# A minibinder at the strand edge of a bacterial restriction endonuclease

A tryptophan on a β-strand marked the centre of this site on a bacterial restriction endonuclease, the target of a 64-residue minibinder. All structures and binding changes below were computational predictions, not experimental observations.

Target sequence: MDPIFTLQWSEFVLAERLQEDLPKKHGYSVWIPLSRQEKGVDLAILRRRRDGTTKTVTLQVKASRTYRTSEPKREATQRHAFHTWFNRFEVPDEADFILLFGQYAPDVARTRNVGPHWYKDMTLLFTNHEMKELISNCRTVGGKEDRMFAFGFDDDSKIVQVRGDAGRGQRDFTPYLLSNRLDLLRNALDA

Starting binder sequence: MSDKIQKLFEELNKEYPEESRPIRKKLKKKSGYTIVVPVDNFEDVKKRLNELQQKEIKEIREKE

Folding the sequences together gives this model.
């Protein structure tokens, strides 16, 4: 007998993080939709406003593994210690926002950490439109549709695109970090 | 899907009617029931669902 529903660990982690950043004392609550069928929405955020009205936004989460770069490239336009890649996906209309989550899963056999950036996740927040635009412009160096896009980073101060930009250079996605875009969520829930 | 699980979904949807309605309106789904659970209650809901599933499996095996 199959499980009734599935929730990836990444979705739960992000739900808890969002609730911490959007606290209940300010009227925010984070909700997890559970369904037997494939769904386009993994999280929802509700704001009960002081006038008694309620606003809601929906989010899809795409999680991928973050890999440590063993030998950073010298010829790259920018060095990076970590990279995270995603397959192209169809962006669901019912998701107001998309969260891209890069999880670092270190080797279980290792017991030593390599410093303060050892267990670094990457979380990027896009509007539905922004994500559709990125995907529609996802190109190889030769100008053909690329099946994947990817980001490189050393820490949370600089996130660059390293695949899917037709080789134009490393677009800066640092402004898309969730920590830099929480007001986007607050404004959507306060409007 | 088991009738017991379906009833649990219906009960959970009744626990949060004002919160679940606007969220469910934004969801696209092709079949079945969708519930919305606050993150704080997720582990309890997961446990209740797992218990019903295990009970149903045990009952099927005992009828053989």
């Amino acid at each position: 007998m199959d499980p009734i529903f599935t929730l990836q660990w990444s979705e739960f982690v992000l739900a808890e993080r969002l609730q911490e950043d959007l606290p209940k004392k300010h009227g925010y609550s984070v909700w997890i939709p559970l369904s037997r069928q494939e769904k386009g929405v993994d999280l929802a955020i509700l704001r009960r406003r002081r006038d008694g009205t309620t606003k809601t936004v929906t989010l899809q989460v795409k999680a991928s593994r973050t890999y440590r770069t063993s030998e950073p490239k010298r010829e790259a336009t920018q060095r990076h210690a970590f990279h995270t890649w995603f397959n192209r996906f169809e962006v669901p209309d019912e998701a107001d926002f998309i969260l891209l989550f890069g999880q670092y899963a270190p080797d279980v056999a290792r017991t030593r950490n390599v410093g303060p950036h050892w267990y670094k996740d990457m979380t990027l927040l896009f509007t539905n439109h922004e994500m559709k635009e990125l995907i529609s412009n996802c190109r190889t160096v030769g100008g053909k549709e690329d099946r994947m896009f990817a980001f490189g980073f050393d820490d949370d101060s600089k996130i660059v695109q390293v695949r899917g930009d037709a080789g134009r250079g490393q677009r800066d996605f640092t402004p898309y970090l969730l920590s830099n875009r929480l007001d986007l969520l607050r404004n959507a829930l306060d409007a | 899907m088991s009738d017991k699980i379906q009833k649990l979904f219906e009960e959970l949807n009744k626990e949060y009617p004002e919160e679940s309605r606007p969220i469910r309106k934004k969801l696209k789904k092709k079949s079945g029931y969708t519930i919305v659970v606050p993150v704080d209650n997720f582990e309890d809901v997961k446990k209740r669902l797992n218990e019903l599933q295990q009970k149903e499996i045990k009952e099927i095996r005992e009828k053989e």

That tryptophan, Trp31, lay in the target strand running from Val30 to Ser35. The binder paired its own strand with this one, set its second helix across Trp31, and laid its third helix against target Phe12 and Ile32. Every substitution was made in the binder, and each mutant was compared with the reference, the best design up to that point.

## The chain ends and the flanking helices

The M1L mutation was predicted to compromise affinity for the target. Binder Met1 had rested against target Arg36, whereas the leucine mutant could not be placed reliably. A branched side chain may have fitted less easily than flexible methionine, but no contacts were available to confirm this.

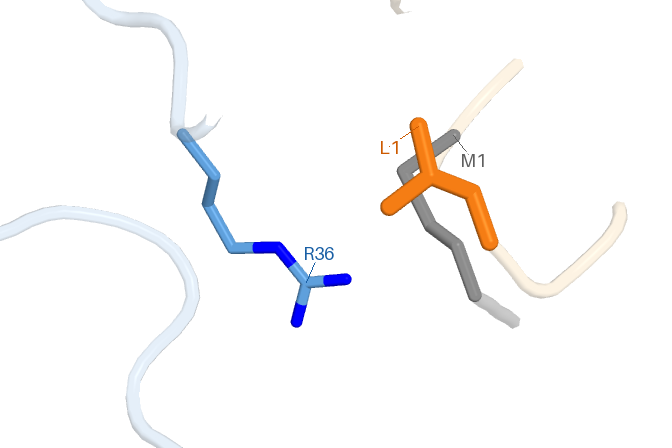
M1L beside target Arg36, with the old side chain gray, the new one orange and target residues blue. Each close-up shows one of several predicted models, with close polar atoms joined by dashes; the text follows the consensus of the predictions, so the two can differ.

Owing to K28G/Q53L/E56D, the modelled complex weakened. In the binder, Lys28 had touched target Glu94, Gln53 had hydrogen-bonded to the backbone of target Asp2, and Glu56 had no regular partner. Leucine cannot make that side-chain hydrogen bond, which was one possible cost, although the mutant's position was too uncertain to show it.

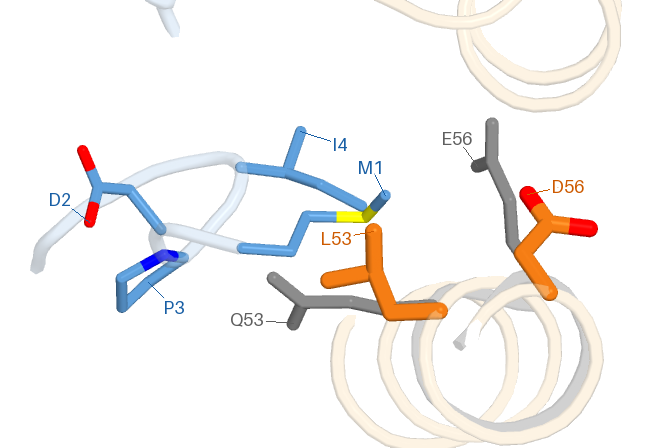
Q53L and E56D near target Met1, Asp2, Pro3 and Ile4, with the mutant laid onto the earlier design's pose.

P22A/L49M left the design a weaker binder in the prediction. Binder Pro22 had only grazed target Thr56, while Leu49 lay against target Phe5. Disturbing the latter hydrophobic contact seemed the likelier cause, but no dependable arrangement emerged. The starting design remained the reference.

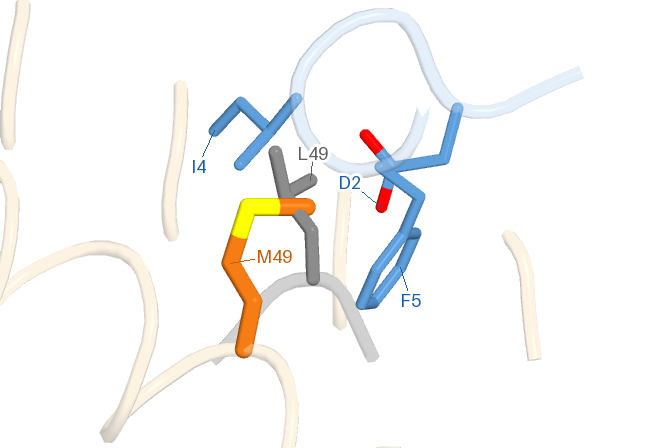
L49M near target Asp2, Ile4 and Phe5.

The binder next received K28G/D40E/F42Y, and predicted binding improved. Gly28 gave up the contact with target Glu94, and Glu40 kept the salt bridge that aspartate had made with target Lys24. Tyr42 held the aromatic contacts with target Phe12, Ile32 and Leu34, though not Leu7. Binder Phe9 also shifted from target Ile4 to Arg36. Charge and ring were thus conserved, but no single substitution could be credited. This mutant became the reference.

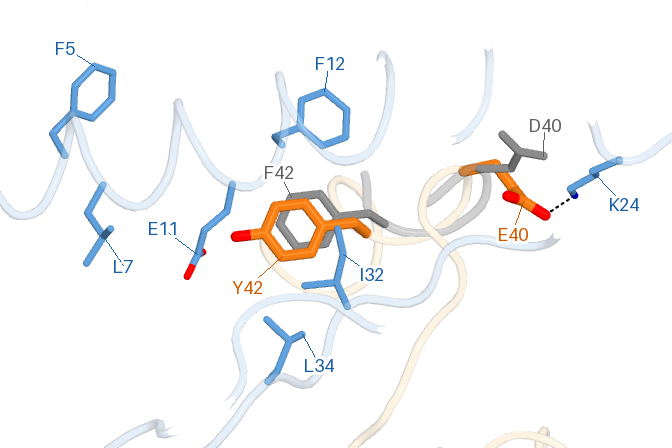
F42Y and D40E with target Leu7, Phe12, Lys24, Ile32 and Leu34.

## The second helix and the tryptophan face

The K26H/L27M/V36M mutation severely compromised computed affinity, and the binder had no well-defined position. Its Lys26 had touched target Thr58 and formed a salt bridge with Asp96, a pairing that mostly uncharged histidine would sustain poorly. Leu27 and Val36 had covered target Val41 and Trp31, respectively, where longer methionines may have caused crowding.

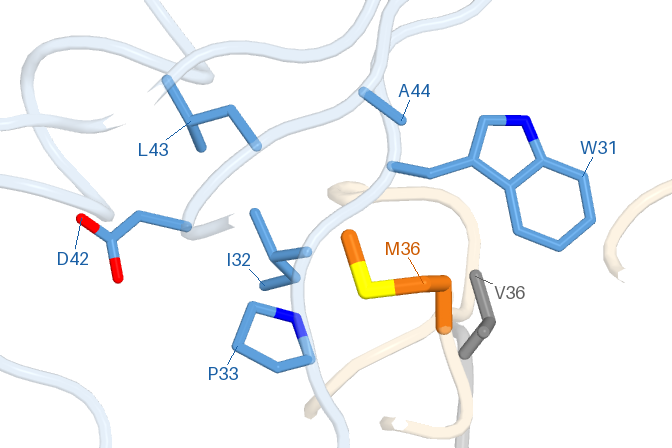
V36M near target Trp31, Ile32, Pro33 and Ala44.

With I23G/K30H, the modelled complex weakened greatly and its geometry became uncertain. Binder Ile23 had filled a hydrophobic patch formed by target Trp31, Ala44 and Leu46. Glycine offers nothing to fill such a space and also destabilizes helices. Binder Lys30 had touched target Glu38 and paired with Glu94, so the loss of its charge may have added to the damage.

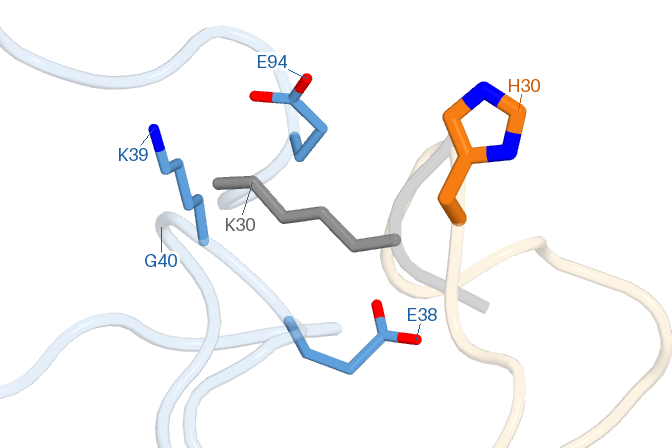
K30H near target Glu38, Lys39, Gly40 and Glu94.

P22A alone made the design a stronger predicted binder and was carried forward. Alanine merely brushed target Thr56, which proline had contacted in the reference, while binder Lys26 gained a contact there. Binder Phe9 returned to target Ile4, and Tyr33 lost backbone hydrogen bonds to target Ser35 and Arg36. These mixed changes suggested that the benefit lay in the helix itself, since alanine restores the backbone NH that proline lacks. The result also cast suspicion on L49M in the earlier pair, although the background differed.

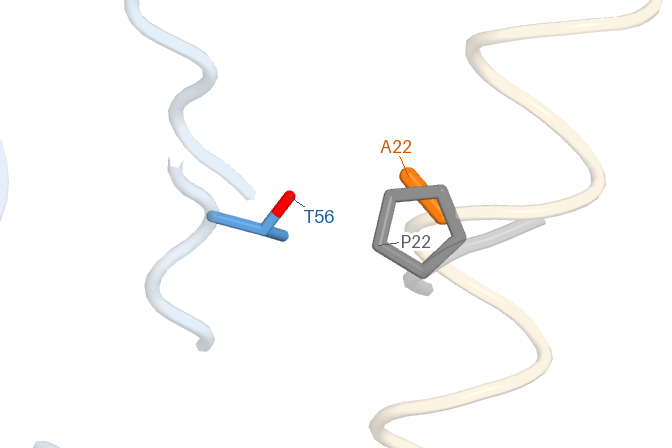
P22A beside target Thr56.

## The third helix and its approach to the target strand

The binder was given I23L/V39Y, and the outcome was a steep decline in predicted binding. Leu23 left the patch of target Trp31, Ala44 and Leu46 and met Pro33 instead. Tyr39 retained valine's contacts with target Phe12, Ala15, Glu16, Gln19 and Ile32, and its backbone bond to Val30. Binder Leu27 lost target Val41, and Thr34 lost its hydrogen bond to target Ser35. Either leucine's different branching or tyrosine's bulk could have shifted the fit.

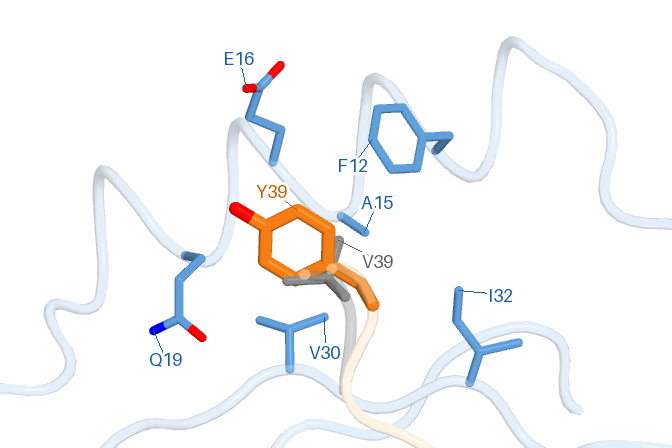
V39Y among target Phe12, Ala15, Glu16, Gln19, Val30 and Ile32.

The E40Q mutation sharply reduced predicted affinity. The salt bridge to target Lys24 gave way to a hydrogen bond with target Gln19, and more distant contacts lapsed, including that of binder Thr34 with target Ser35. Glutamine is nearly the same size as glutamate, and aspartate had also formed the bridge, so negative charge appeared to be what this position required.

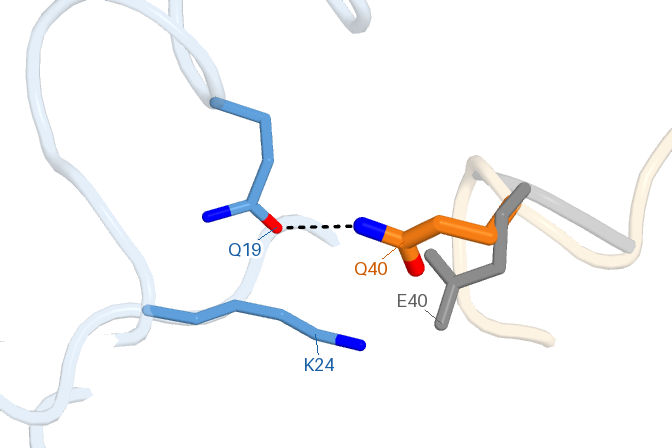
E40Q with target Gln19 and Lys24.

Owing to F9Q/Y33F/Y42W, the computed complex weakened considerably, with no trustworthy placement of the binder. Its Phe9 had lain against target Ile4, while Tyr33 only skimmed target Leu34 to Arg36. In this reference, Tyr42 sat among target Leu7, Phe12, Ile32 and Leu34 and hydrogen-bonded to the Leu7 backbone. Tryptophan may have been too large for that pocket, and glutamine at position 9 also removed hydrophobic surface.

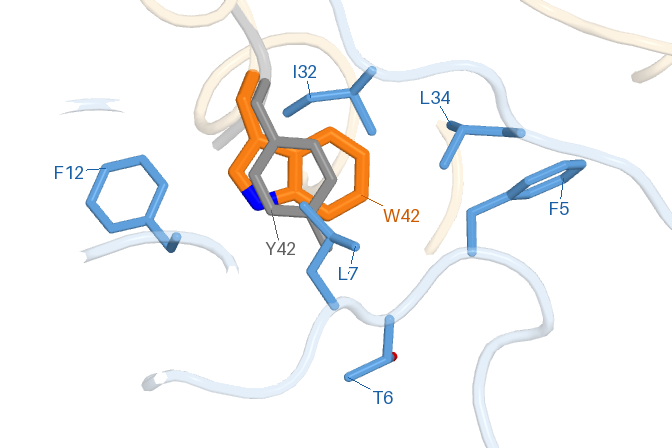
Y42W near target Leu7, Phe12, Ile32 and Leu34.

## The binder's strand and its neighbours

Y33D/I35V/V36A yielded a stronger binder in the model and became the reference. Asp33 made a backbone hydrogen bond with target Arg36, which tyrosine had scarcely reached. Val35 preserved the backbone pairing with target Leu34, with less side-chain contact. Ala36 stayed on target Trp31 but released Pro33, which binder Ile23 picked up. Binder Phe9 and Leu27 gained target Arg36 and Glu94, respectively. Together, the smaller side chains may have let the strands settle closer.

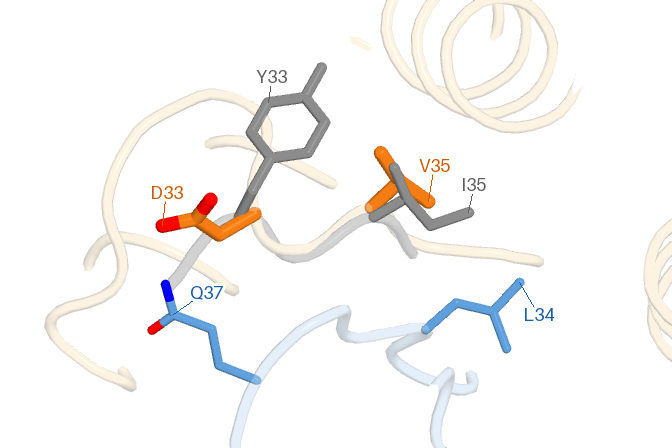
I35V and Y33D with target Leu34 and Gln37.

The binder then received K29I/E43G, and predicted binding improved. Lys29 had hardly reached target Glu38, whereas Ile29 rested on target Gln37. Binder Asp33 added hydrogen bonds to target Gln37 and Ser35, and Leu27 reached target Lys39. Gly43 surrendered glutamate's contact with target Phe12 and only brushed Trp9, while binder Ile23 lost target Trp31. A better-seated loop plausibly outweighed those losses, and both substitutions were kept.

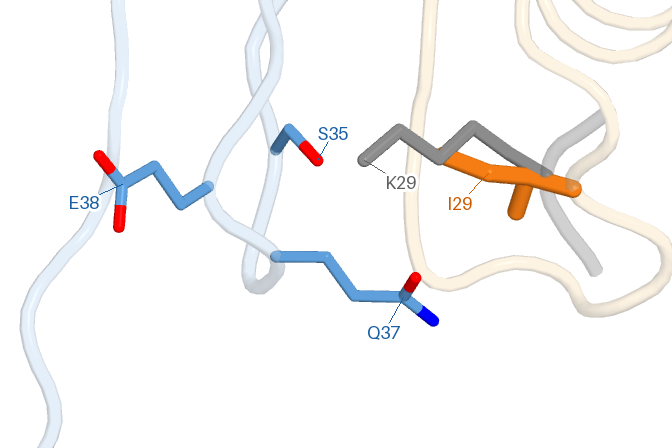
K29I near target Ser35, Gln37 and Glu38.

The G32P/R61E/E64Q mutation left predicted affinity essentially unchanged. None of these binder positions engaged the target consistently before or after, which probably explained why even a charge reversal was tolerated. Neighbouring Asp33 lost its contacts with target Gln37 at no evident net cost. The reference was retained.

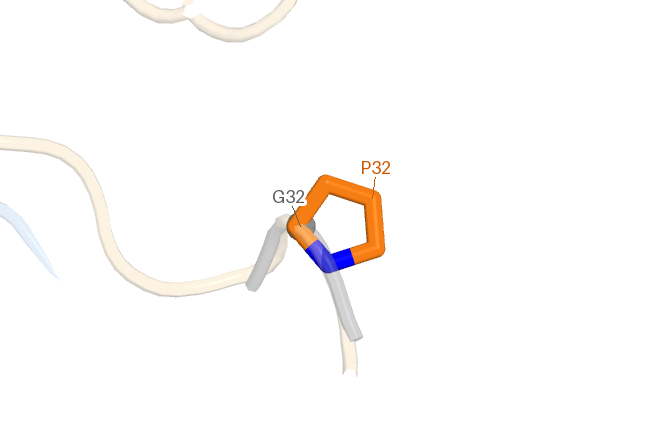
G32P, with no target residue close enough to be drawn.

With I5L/T34F, the modelled complex weakened. Leu5 lost isoleucine's faint contact with target Ile4. Phe34 lay against target Pro33 but lacked the hydroxyl with which threonine could hydrogen-bond to target Ser35. Binder Gln6, Phe9 and Asp33 all lost interactions with target Arg36. Hydrophobic gains at target Trp31 and Leu34 apparently did not repay the loosening of this polar end.

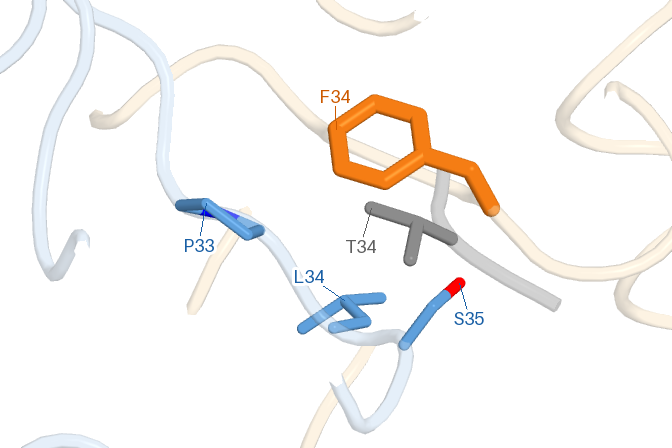
T34F beside target Pro33, Leu34 and Ser35.

V35T/Y42H left the design a much weaker predicted binder. Thr35 kept valine's contacts with target Leu34, although it brought a hydroxyl to a nonpolar neighbour. His42 still touched target Leu7 and Ile32 but lost Thr6, Phe12 and the hydrogen bond to the Leu7 backbone. The smaller, more polar ring probably filled the pocket poorly, though its effect was not isolated.

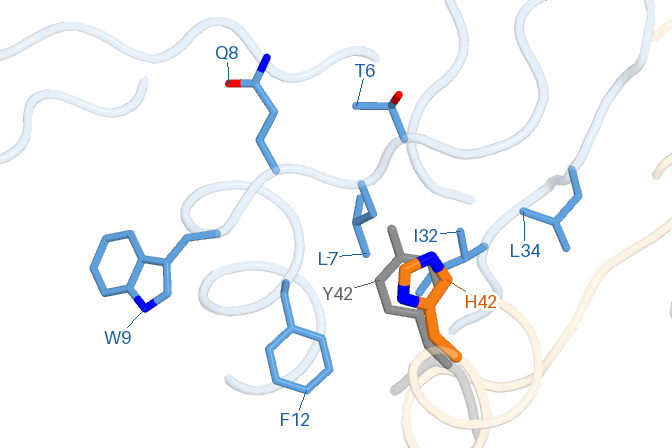
Y42H near target Thr6, Leu7, Phe12, Ile32 and Leu34.

## The assembled interface

The best design was the one produced by K29I/E43G, carrying P22A/K28G/K29I/Y33D/I35V/V36A/D40E/F42Y/E43G in all. It was predicted to bind far better than the starting design, with a confidently modelled interface.

Final binder sequence: MSDKIQKLFEELNKEYPEESRAIRKKLGIKSGDTVAVPVENYGDVKKRLNELQQKEIKEIREKE

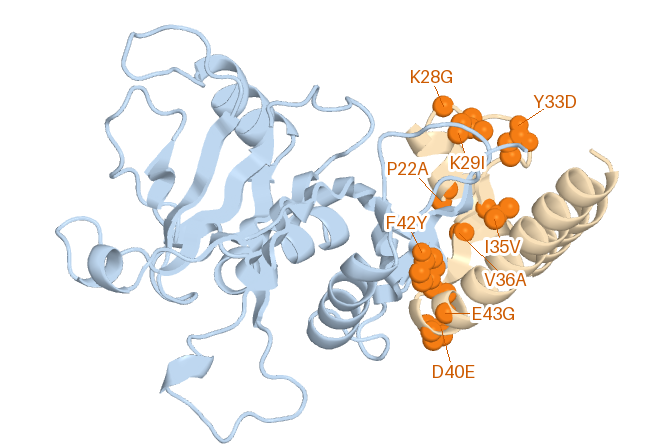
The final complex, with the target pale blue, the binder pale orange and side chains differing from the start as orange spheres.

The predictions favored a binder that paired its backbone at positions 35, 37 and 39 with target Leu34, Ile32 and Val30, using compact nonpolar residues such as Val35, Ala36 and Val39. Around this strand they favored Ile23 near target Pro33 and Ala44, Leu27 on target Val41, and Tyr42 in the pocket lined by target Leu7, Phe12 and Ile32. Binder Tyr16, Glu19, Ala36 and Pro38 covered Trp31.

At the margins, the preferred chemistry was complementary: an acid at position 40 for target Lys24, lysine at 26 for target Asp96, and Asp33 and Thr34 for hydrogen bonding to target Ser35 through Gln37, with Ile29 alongside. Alanine was preferred to proline at position 22.

Neutralizing position 40 was the clearest thing to avoid, and leucine at position 1 was also disfavored. Evidence from combined substitutions further argued against replacing Ile23, placing bulky residues at 34, 36 or 39, and exchanging Tyr42 for tryptophan or histidine.